Client: How does a nanobody grip a surface where acidic and basic side chains sit among exposed hydrophobic ones? That is the problem on this archaeal glycosyl transferase family 28 C-terminal domain-containing protein.

The target is: MKIFATLGTHPQPMDRLLEKLDELAGKGRLGKESDLFAQTGSCTHHPINFESKALLEARELEQRIKWADLVISHGGAGSIIHALRLKKKLIVVPRLERFGEHTDSHQVELAKAMERENKAIVVYGMDRLEQAIKDAAKFKPNLDSTRKDLVKAVKACLGPKGLGYGLGCGLG

The starting nanobody is: QVQLVESGGGLVRTGGSLRLSCAASGSVSSFLSAKWYRQAPGLQREWIATIYGGDYSDYASSVEGRFTGSRENEETVYLYLNNLEPEDTAVYYCEVRLKGSPPRYWGQGTQVTVSS

Predicted complex (target, then binder):
């Protein structure tokens, strides 16, 4: 199974996700023939069990999402929209303020909307990540939304605070 | 401990082809990636390709469409050099990352010479 994980480009690191993925990969718990690649952004952990790159150009990002069978996203609307548009299975691990990962809760609101619409599996705690990856193999997401519908849903989540900042809030 | 051996270099005419290989020996876990570089005399080492797992590869624009990388197995990768030009004359190096290992490993290089 080909897995693309993106931590986004937000200035605050999200090392808890990257560290958990590295642990699972090192223990062989992602599946026997799984390939994982991660965009790490500002994370400080350097994975030893899979390849990664801090920043991807727009073309590279699209190529990695097309390559993937499963996308694991930090909850930014840009990565969510890309994954759903390309009809990919999606796990959302939203950035959380209590871990110093961002300054607002728009990613959590978007993640809840995706879960309610059955468009993604949502994981808040790292103890649930392995099971979510196993469940993703059987997950049948609701992919009937158009790009316009996804953009409208994202704008409804953003509110005034989301306009013009909070890169992880969903514009990429 | 871990040794990398590049091979497959040689002398070919313009328009010719070669297959380079990069093989690891010793106590080796699987490759996470293999990067190919080349260095012509008097020039800086140039990145030309990265071969990932899962049939994903990246190429420098100077070689895209002519060079193709593939993974033979857990311990060996290939770089196919097609439609070679004299400007491709260089020593070709392989750099690898291994699963569970922070260091990167380099080989000694293999010479490719393209004659007109």

Consultant: Every structure and binding effect here comes from computation, not experiment. With each chain numbered sequentially, the binder's CDR1 and CDR3 meet the target loop from Pro47 to Glu51, while CDR2 faces target Asp35, Phe37 and a helix bearing Gln63, Arg64 and Trp67.

Client: Binder Gly53 grazes target Asp35 and Trp67, while binder Leu98, Ser101 and Pro102 graze target Ile48. Do G53R, L98F, S101T and P102L leave predicted affinity intact?

Consultant: Predicted affinity actually increases, and this becomes the working design. Arg53 packs against target Asp35 and forms a salt bridge with it, and Leu102 settles onto target Ile48, although binder Arg97 stops packing against target Glu51. The charge pair and hydrophobic contact probably help, but no substitution is isolated.

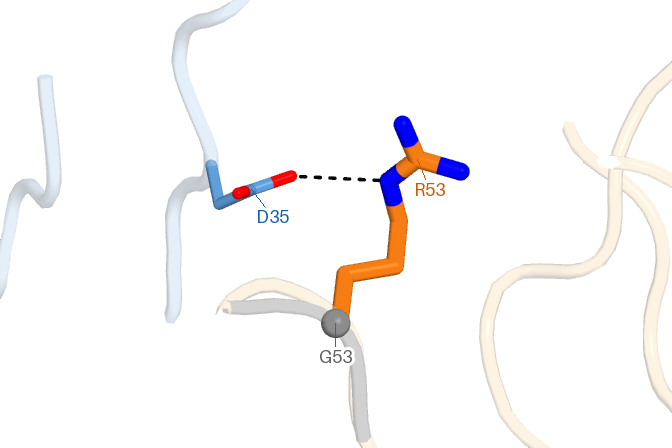
G53R beside target Asp35, with the old residue gray, the new one orange and target residues blue. Each close-up shows one of several predicted models, with close polar atoms joined by dashes; only those that persist from model to model count as bonds in the text.

Client: Binder Leu32 rests on target Asn49, Phe50 and Glu51; Phe98 brushes target Ile48, and Leu102 packs against it. Does the L32I, F98W, L102P variant lose or gain predicted affinity?

Consultant: It is predicted to lose a great deal, and no reliable binding pose emerges. Isoleucine branches closer to the backbone and may fit this loop poorly, while proline may give up the packing on target Ile48.

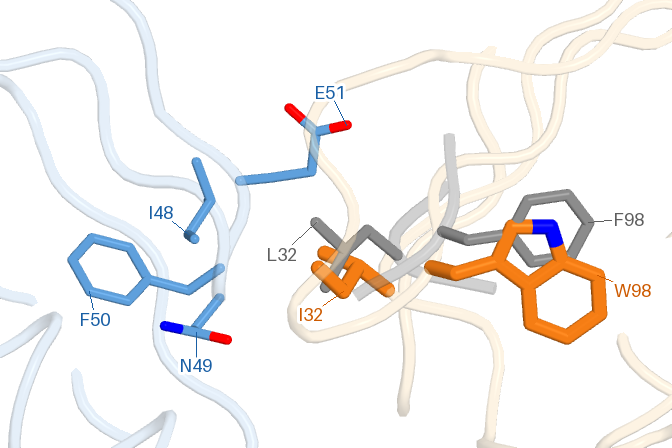
L32I and F98W with target Ile48, Asn49, Phe50 and Glu51.

Client: Binder Tyr56 hydrogen-bonds to target Gln63 and lies against Gln63, Arg64 and Trp67; binder Ser57 has no stable contact. Is Y56L with S57V deleterious to modelled binding?

Consultant: No, it is predicted to be advantageous, and both join the working design. Leu56 gives up the hydrogen bond but keeps the helix contacts and adds target Phe37. Val57 makes a backbone hydrogen bond to target Gln63, and binder Asp58 gains salt bridges to target Lys53 and Arg64. The smaller leucine may let CDR2 sit closer, with valine favoring an extended backbone.

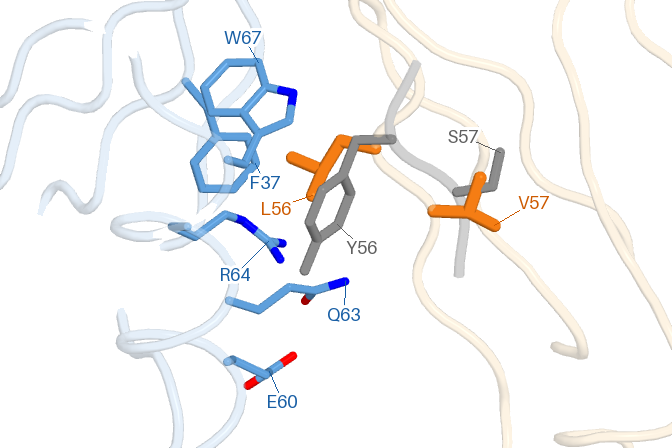
Y56L and S57V with target Phe37, Gln63, Arg64 and Trp67.

Client: Binder Ser29 and Phe31 have no lasting target contact, and Thr101 only skims target Ile48. Do S29G, F31M and T101Y leave computed affinity intact?

Consultant: Computed affinity actually rises, so all are carried forward. Gly29 and Met31 still make no lasting contact, and Tyr101 still only skims target Ile48. The contacts don't explain this gain.

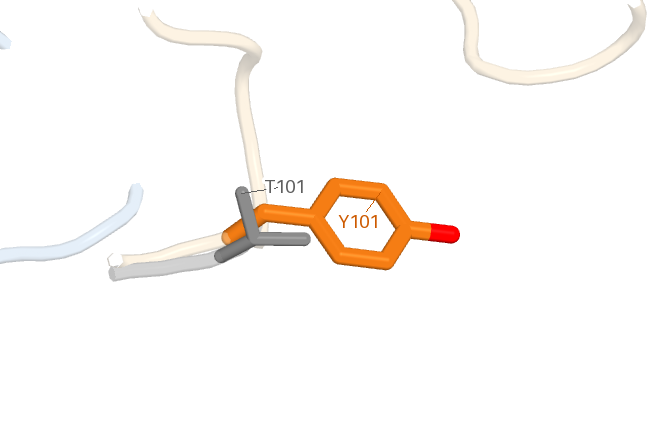
T101Y, with no target residue near enough to draw.

Client: Binder Leu32 lies on target Asn49 to Glu51, and Leu56 on target Phe37 and the helix. Does L32W with L56P lose or gain predicted affinity against the working design?

Consultant: The prediction is a heavy loss, with no dependable pose. Tryptophan may be too bulky for the loop, and proline, which restricts the backbone and lacks an amide hydrogen, may distort CDR2.

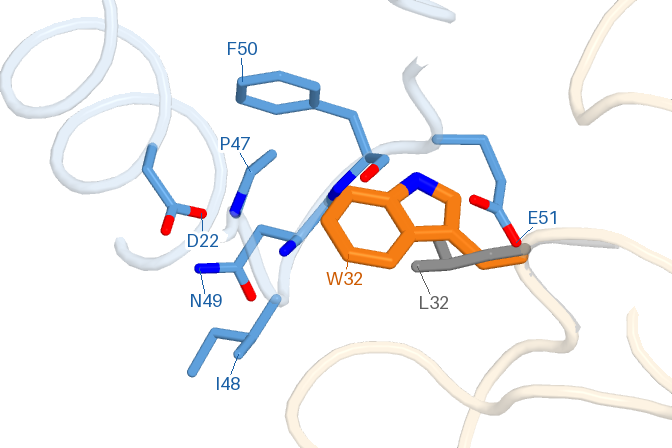
L32W laid onto the earlier pose, with target Asp22 and Pro47 to Glu51.

Client: Binder Ser33 hydrogen-bonds to target Glu51. The backbone of Gly54 bonds to target Asp35 and Trp67, that of Gly100 bonds to target Ile48, and binder Asp55 brushes target Trp67. Are S33L, G54T, D55Y and G100Q deleterious?

Consultant: Yes, severely so for predicted binding, and the nanobody cannot be placed with confidence. Leucine cannot replace serine's hydroxyl, and side chains on the glycine positions may obstruct a close backbone approach.

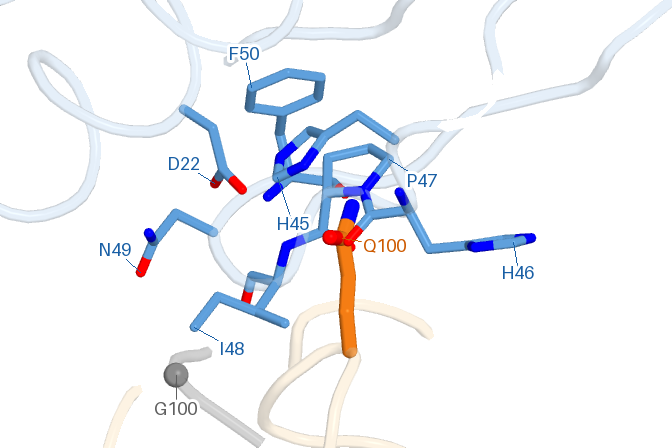
G100Q laid onto the earlier pose, with target Asp22 and His45 to Phe50.

Client: Binder Leu56 contacts target Phe37 and the helix, Val57 bonds to target Gln63, and Asp58 pairs with target Lys53 and Arg64. Binder Pro103 has no stable contact. Do L56Y, V57T, D58L and P103E leave modelled affinity intact?

Consultant: No, modelled affinity drops sharply. Tyr56 regains its bond to target Gln63 but misses Phe37, Thr57 loses the backbone bond, and Glu103 finds no partner. Leu58 only grazes target Glu60 and Gln63. Losing the salt bridges plausibly outweighs relief from the like charge of Glu60.

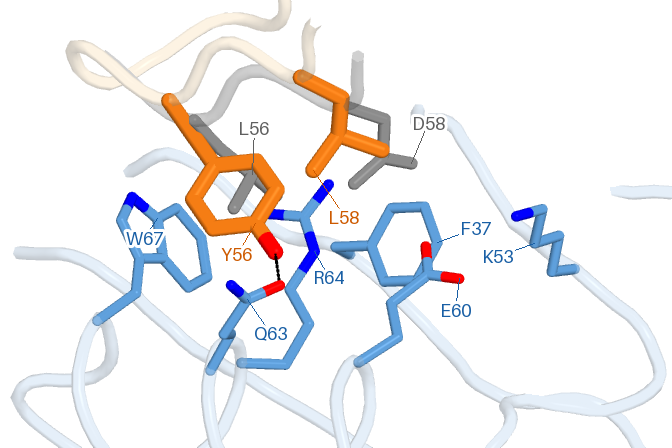
L56Y and D58L with target Phe37, Lys53, Glu60, Gln63, Arg64 and Trp67.

Client: Binder Gly100 bonds backbone to backbone with target Ile48, which Tyr101 lightly touches. Does the G100E, Y101G variant lose or gain expected affinity?

Consultant: It is expected to lose heavily, and its pose is uncertain. Glycine at 100 may allow a backbone shape that glutamate disfavors, and a glycine next door may simply loosen CDR3.

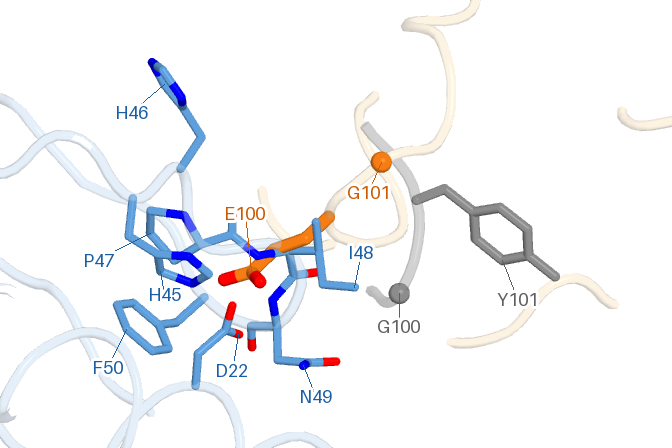
G100E and Y101G laid onto the earlier pose, with target His45 to Phe50.

Client: Binder Ser33 bonds to target Glu51, and Leu56 sits against target Phe37, Gln63, Arg64 and Trp67. Is S33H with L56Q deleterious?

Consultant: Yes, predicted binding is far weaker, with no trustworthy pose. Histidine may crowd target Glu51, while glutamine would bring a polar amide against aromatic rings. Either could be responsible.

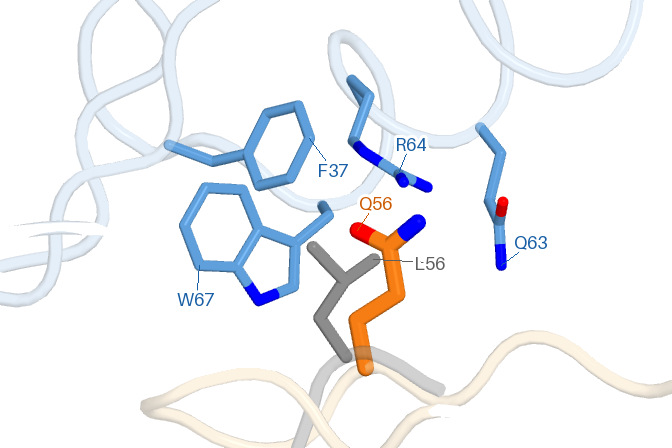
L56Q laid onto the earlier pose, with target Phe37, Gln63, Arg64 and Trp67.

Client: Binder Arg53 pairs with target Asp35, and Leu56 covers target Phe37 and the helix. Gly100 bonds to target Ile48, which Tyr101 skims. Do R53T, L56I, G100K and Y101W leave computed affinity intact?

Consultant: No, computed affinity falls steeply, and no convincing complex forms. Threonine cannot make the salt bridge, and lysine may disturb the backbone at 100. Among such changes, the conservative isoleucine cannot be judged.

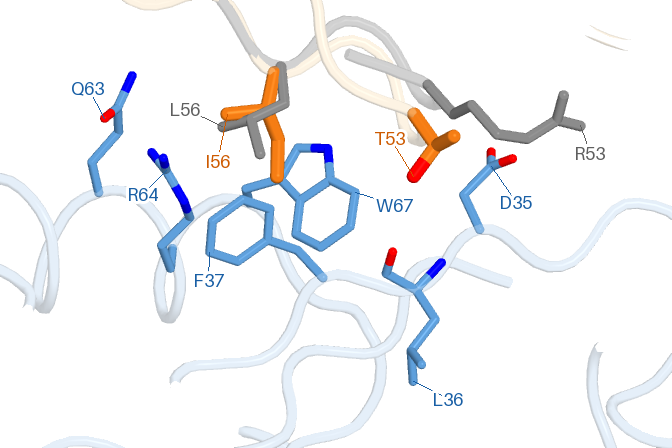
L56I and R53T laid onto the earlier pose, with target Asp35, Phe37, Arg64 and Trp67.

Client: Binder Arg53 pairs with target Asp35; binder Arg97 pairs with target Glu51 and bonds to the backbone of Pro47. Does R53S with R97V lose or gain predicted affinity?

Consultant: It loses much of its predicted affinity, leaving the pose in doubt. Both replacements are short and uncharged, so the likely cost is the loss of charge pairing in CDR2 and CDR3 at once.

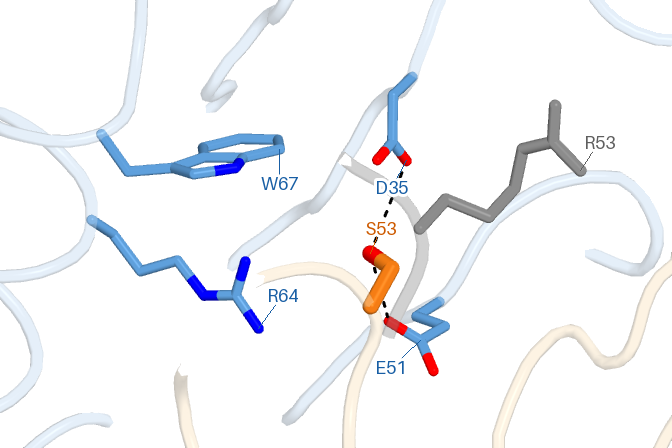
R53S with target Asp35, Glu51, Arg64 and Trp67.

Client: Binder Leu32 lies on target Asn49 to Glu51, and Tyr52 on target Phe37 and Glu51. Binder Asp58 pairs with target Lys53 and Arg64, and Arg97 with target Glu51. Are L32I, Y52H, D58S and R97Y deleterious?

Consultant: Yes, strongly deleterious to modelled binding, with no reliable placement. Removing the charges at 58 and 97 could suffice, though altered packing at 32 and 52 may contribute.

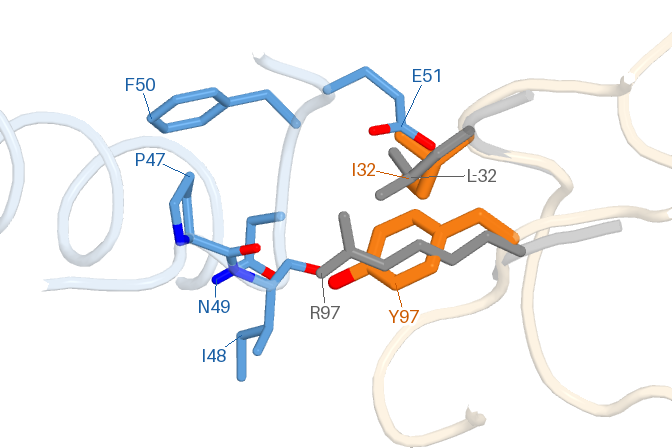
R97Y and L32I laid onto the earlier pose, with target Pro47 to Glu51.

Client: Binder Tyr52 touches target Phe37 and Glu51, Arg53 pairs with target Asp35, and Leu56 meets target Phe37 and the helix. Do Y52F, R53L and L56K leave expected affinity intact?

Consultant: No, expected affinity drops greatly. Phe52 keeps the packing, but Leu53 touches target Asp35 without a salt bridge. Lys56 leaves target Phe37 and Gln63 and puts its positive charge near target Arg64. The backbone bonds of binder Gly54 and Val57 also disappear, suggesting that repulsion and lost pairing unseat CDR2.

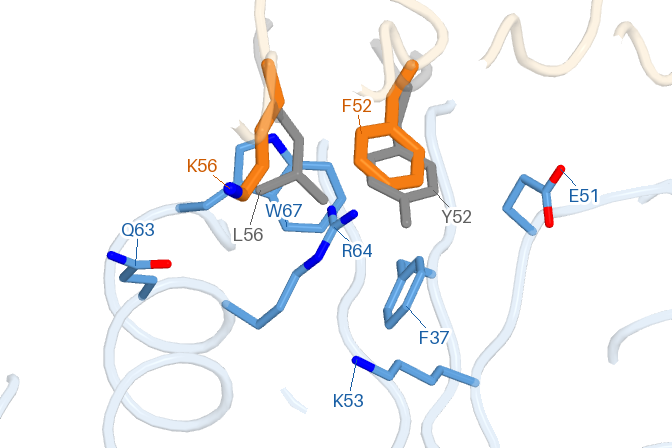
L56K and Y52F with target Phe37, Glu51, Arg64 and Trp67.

Client: Binder Leu56 contacts target Phe37 and the helix, Tyr101 grazes target Ile48, and Pro103 has no steady partner. Does the L56F, Y101T, P103E variant lose or gain modelled affinity?

Consultant: It loses modelled affinity. Phe56 keeps the helix contacts but misses target Phe37, while contacts at 101 and 103 are unchanged. Binder Ser33 gains a backbone bond to target Glu51 and Leu102 reaches target His46, but binder Gly54 and Val57 lose their backbone bonds. As with tyrosine, a ring at 56 may seat less well than leucine.

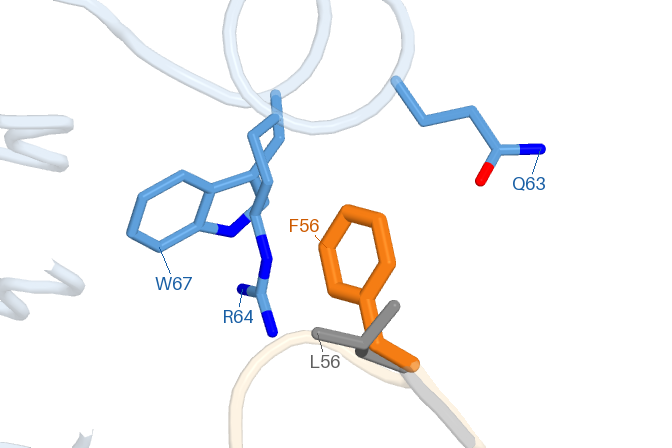
L56F with target Gln63, Arg64 and Trp67, the old binder laid onto the new pose.

Client: Binder Asp58 pairs with target Lys53 and Arg64. At target Ile48, Phe98 brushes past, Gly100 hydrogen-bonds and Leu102 packs. Are D58Y, F98T, G100K and L102V deleterious?

Consultant: Yes, the predicted loss is large, and the pose is unresolved. Tyrosine cannot keep the salt bridges, while lysine and the shorter valine may weaken the hold on target Ile48.

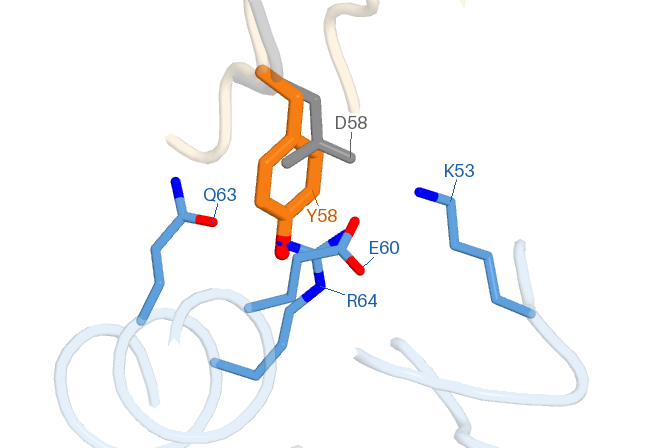
D58Y laid onto the earlier pose, with target Lys53, Glu60, Gln63 and Arg64.

Client: Binder Leu32 rests on target Asn49 to Glu51, Arg97 holds target Pro47 and Glu51, and Leu102 meets target Ile48. Do L32N, R97L and L102F leave predicted affinity intact?

Consultant: No, predicted affinity plunges, without a credible pose. Asparagine offers less hydrophobic surface, and leucine can supply neither arginine's charge nor its side-chain hydrogen bond, which probably loosens the target loop's contacts. The effect of Phe102 cannot be separated.

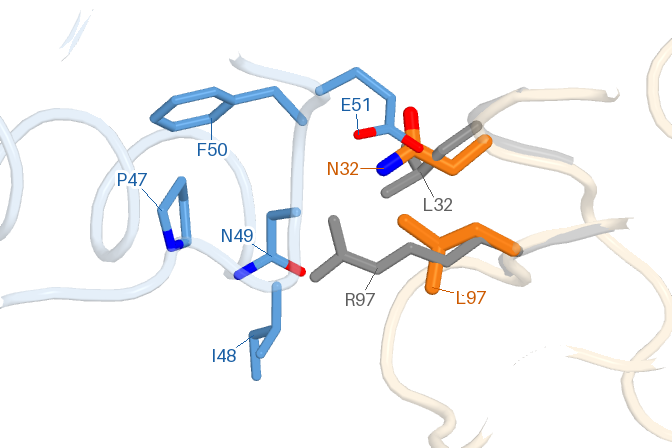
L32N and R97L laid onto the earlier pose, with target Pro47 to Glu51.

Client: Which design is best overall?

Consultant: The working design carrying S29G, F31M, G53R, Y56L, S57V, L98F, S101Y and P102L. It is predicted to bind far better than the start, through a confidently modelled interface.

Its sequence is: QVQLVESGGGLVRTGGSLRLSCAASGSVGSMLSAKWYRQAPGLQREWIATIYRGDLVDYASSVEGRFTGSRENEETVYLYLNNLEPEDTAVYYCEVRFKGYLPRYWGQGTQVTVSS

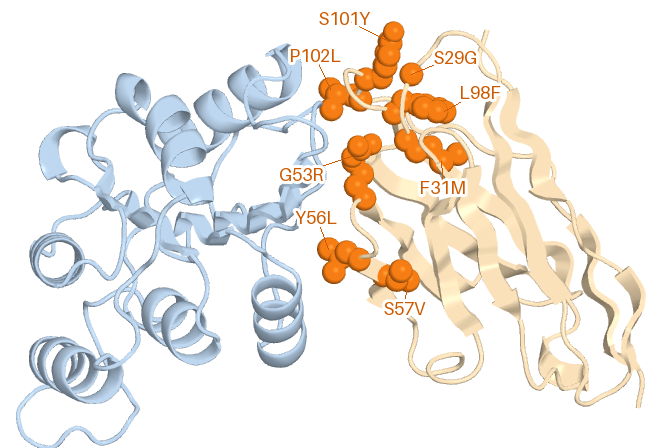
The final complex, with the target pale blue, the binder pale orange and side chains that differ from the start as orange spheres.

Client: What does this target want from a binder?

Consultant: The predictions favor matched charges around compact hydrophobic contacts, though substitutions always come in groups, so individual roles are inferred. In CDR2, they favor Arg53 for target Asp35, Asp58 for target Lys53 and Arg64, and Leu56 against target Phe37 and Trp67. An aromatic ring at binder position 52 and backbone bonds from Gly54 and Val57 complete that side.

Along the target loop, they favor binder Leu32 and Leu102 for packing, a small Ser33 and a positive Arg97 for target Glu51, and Gly100 for the backbone of target Ile48. Binder Arg104 also pairs with target Glu51, and Lys99 contacts target Ala25 and Asn49, though neither is varied.

They disfavor removing the salt bridges, adding side chains at binder positions 54 or 100, enlarging 32 or 33, and placing an aromatic, polar, positively charged or proline residue at 56.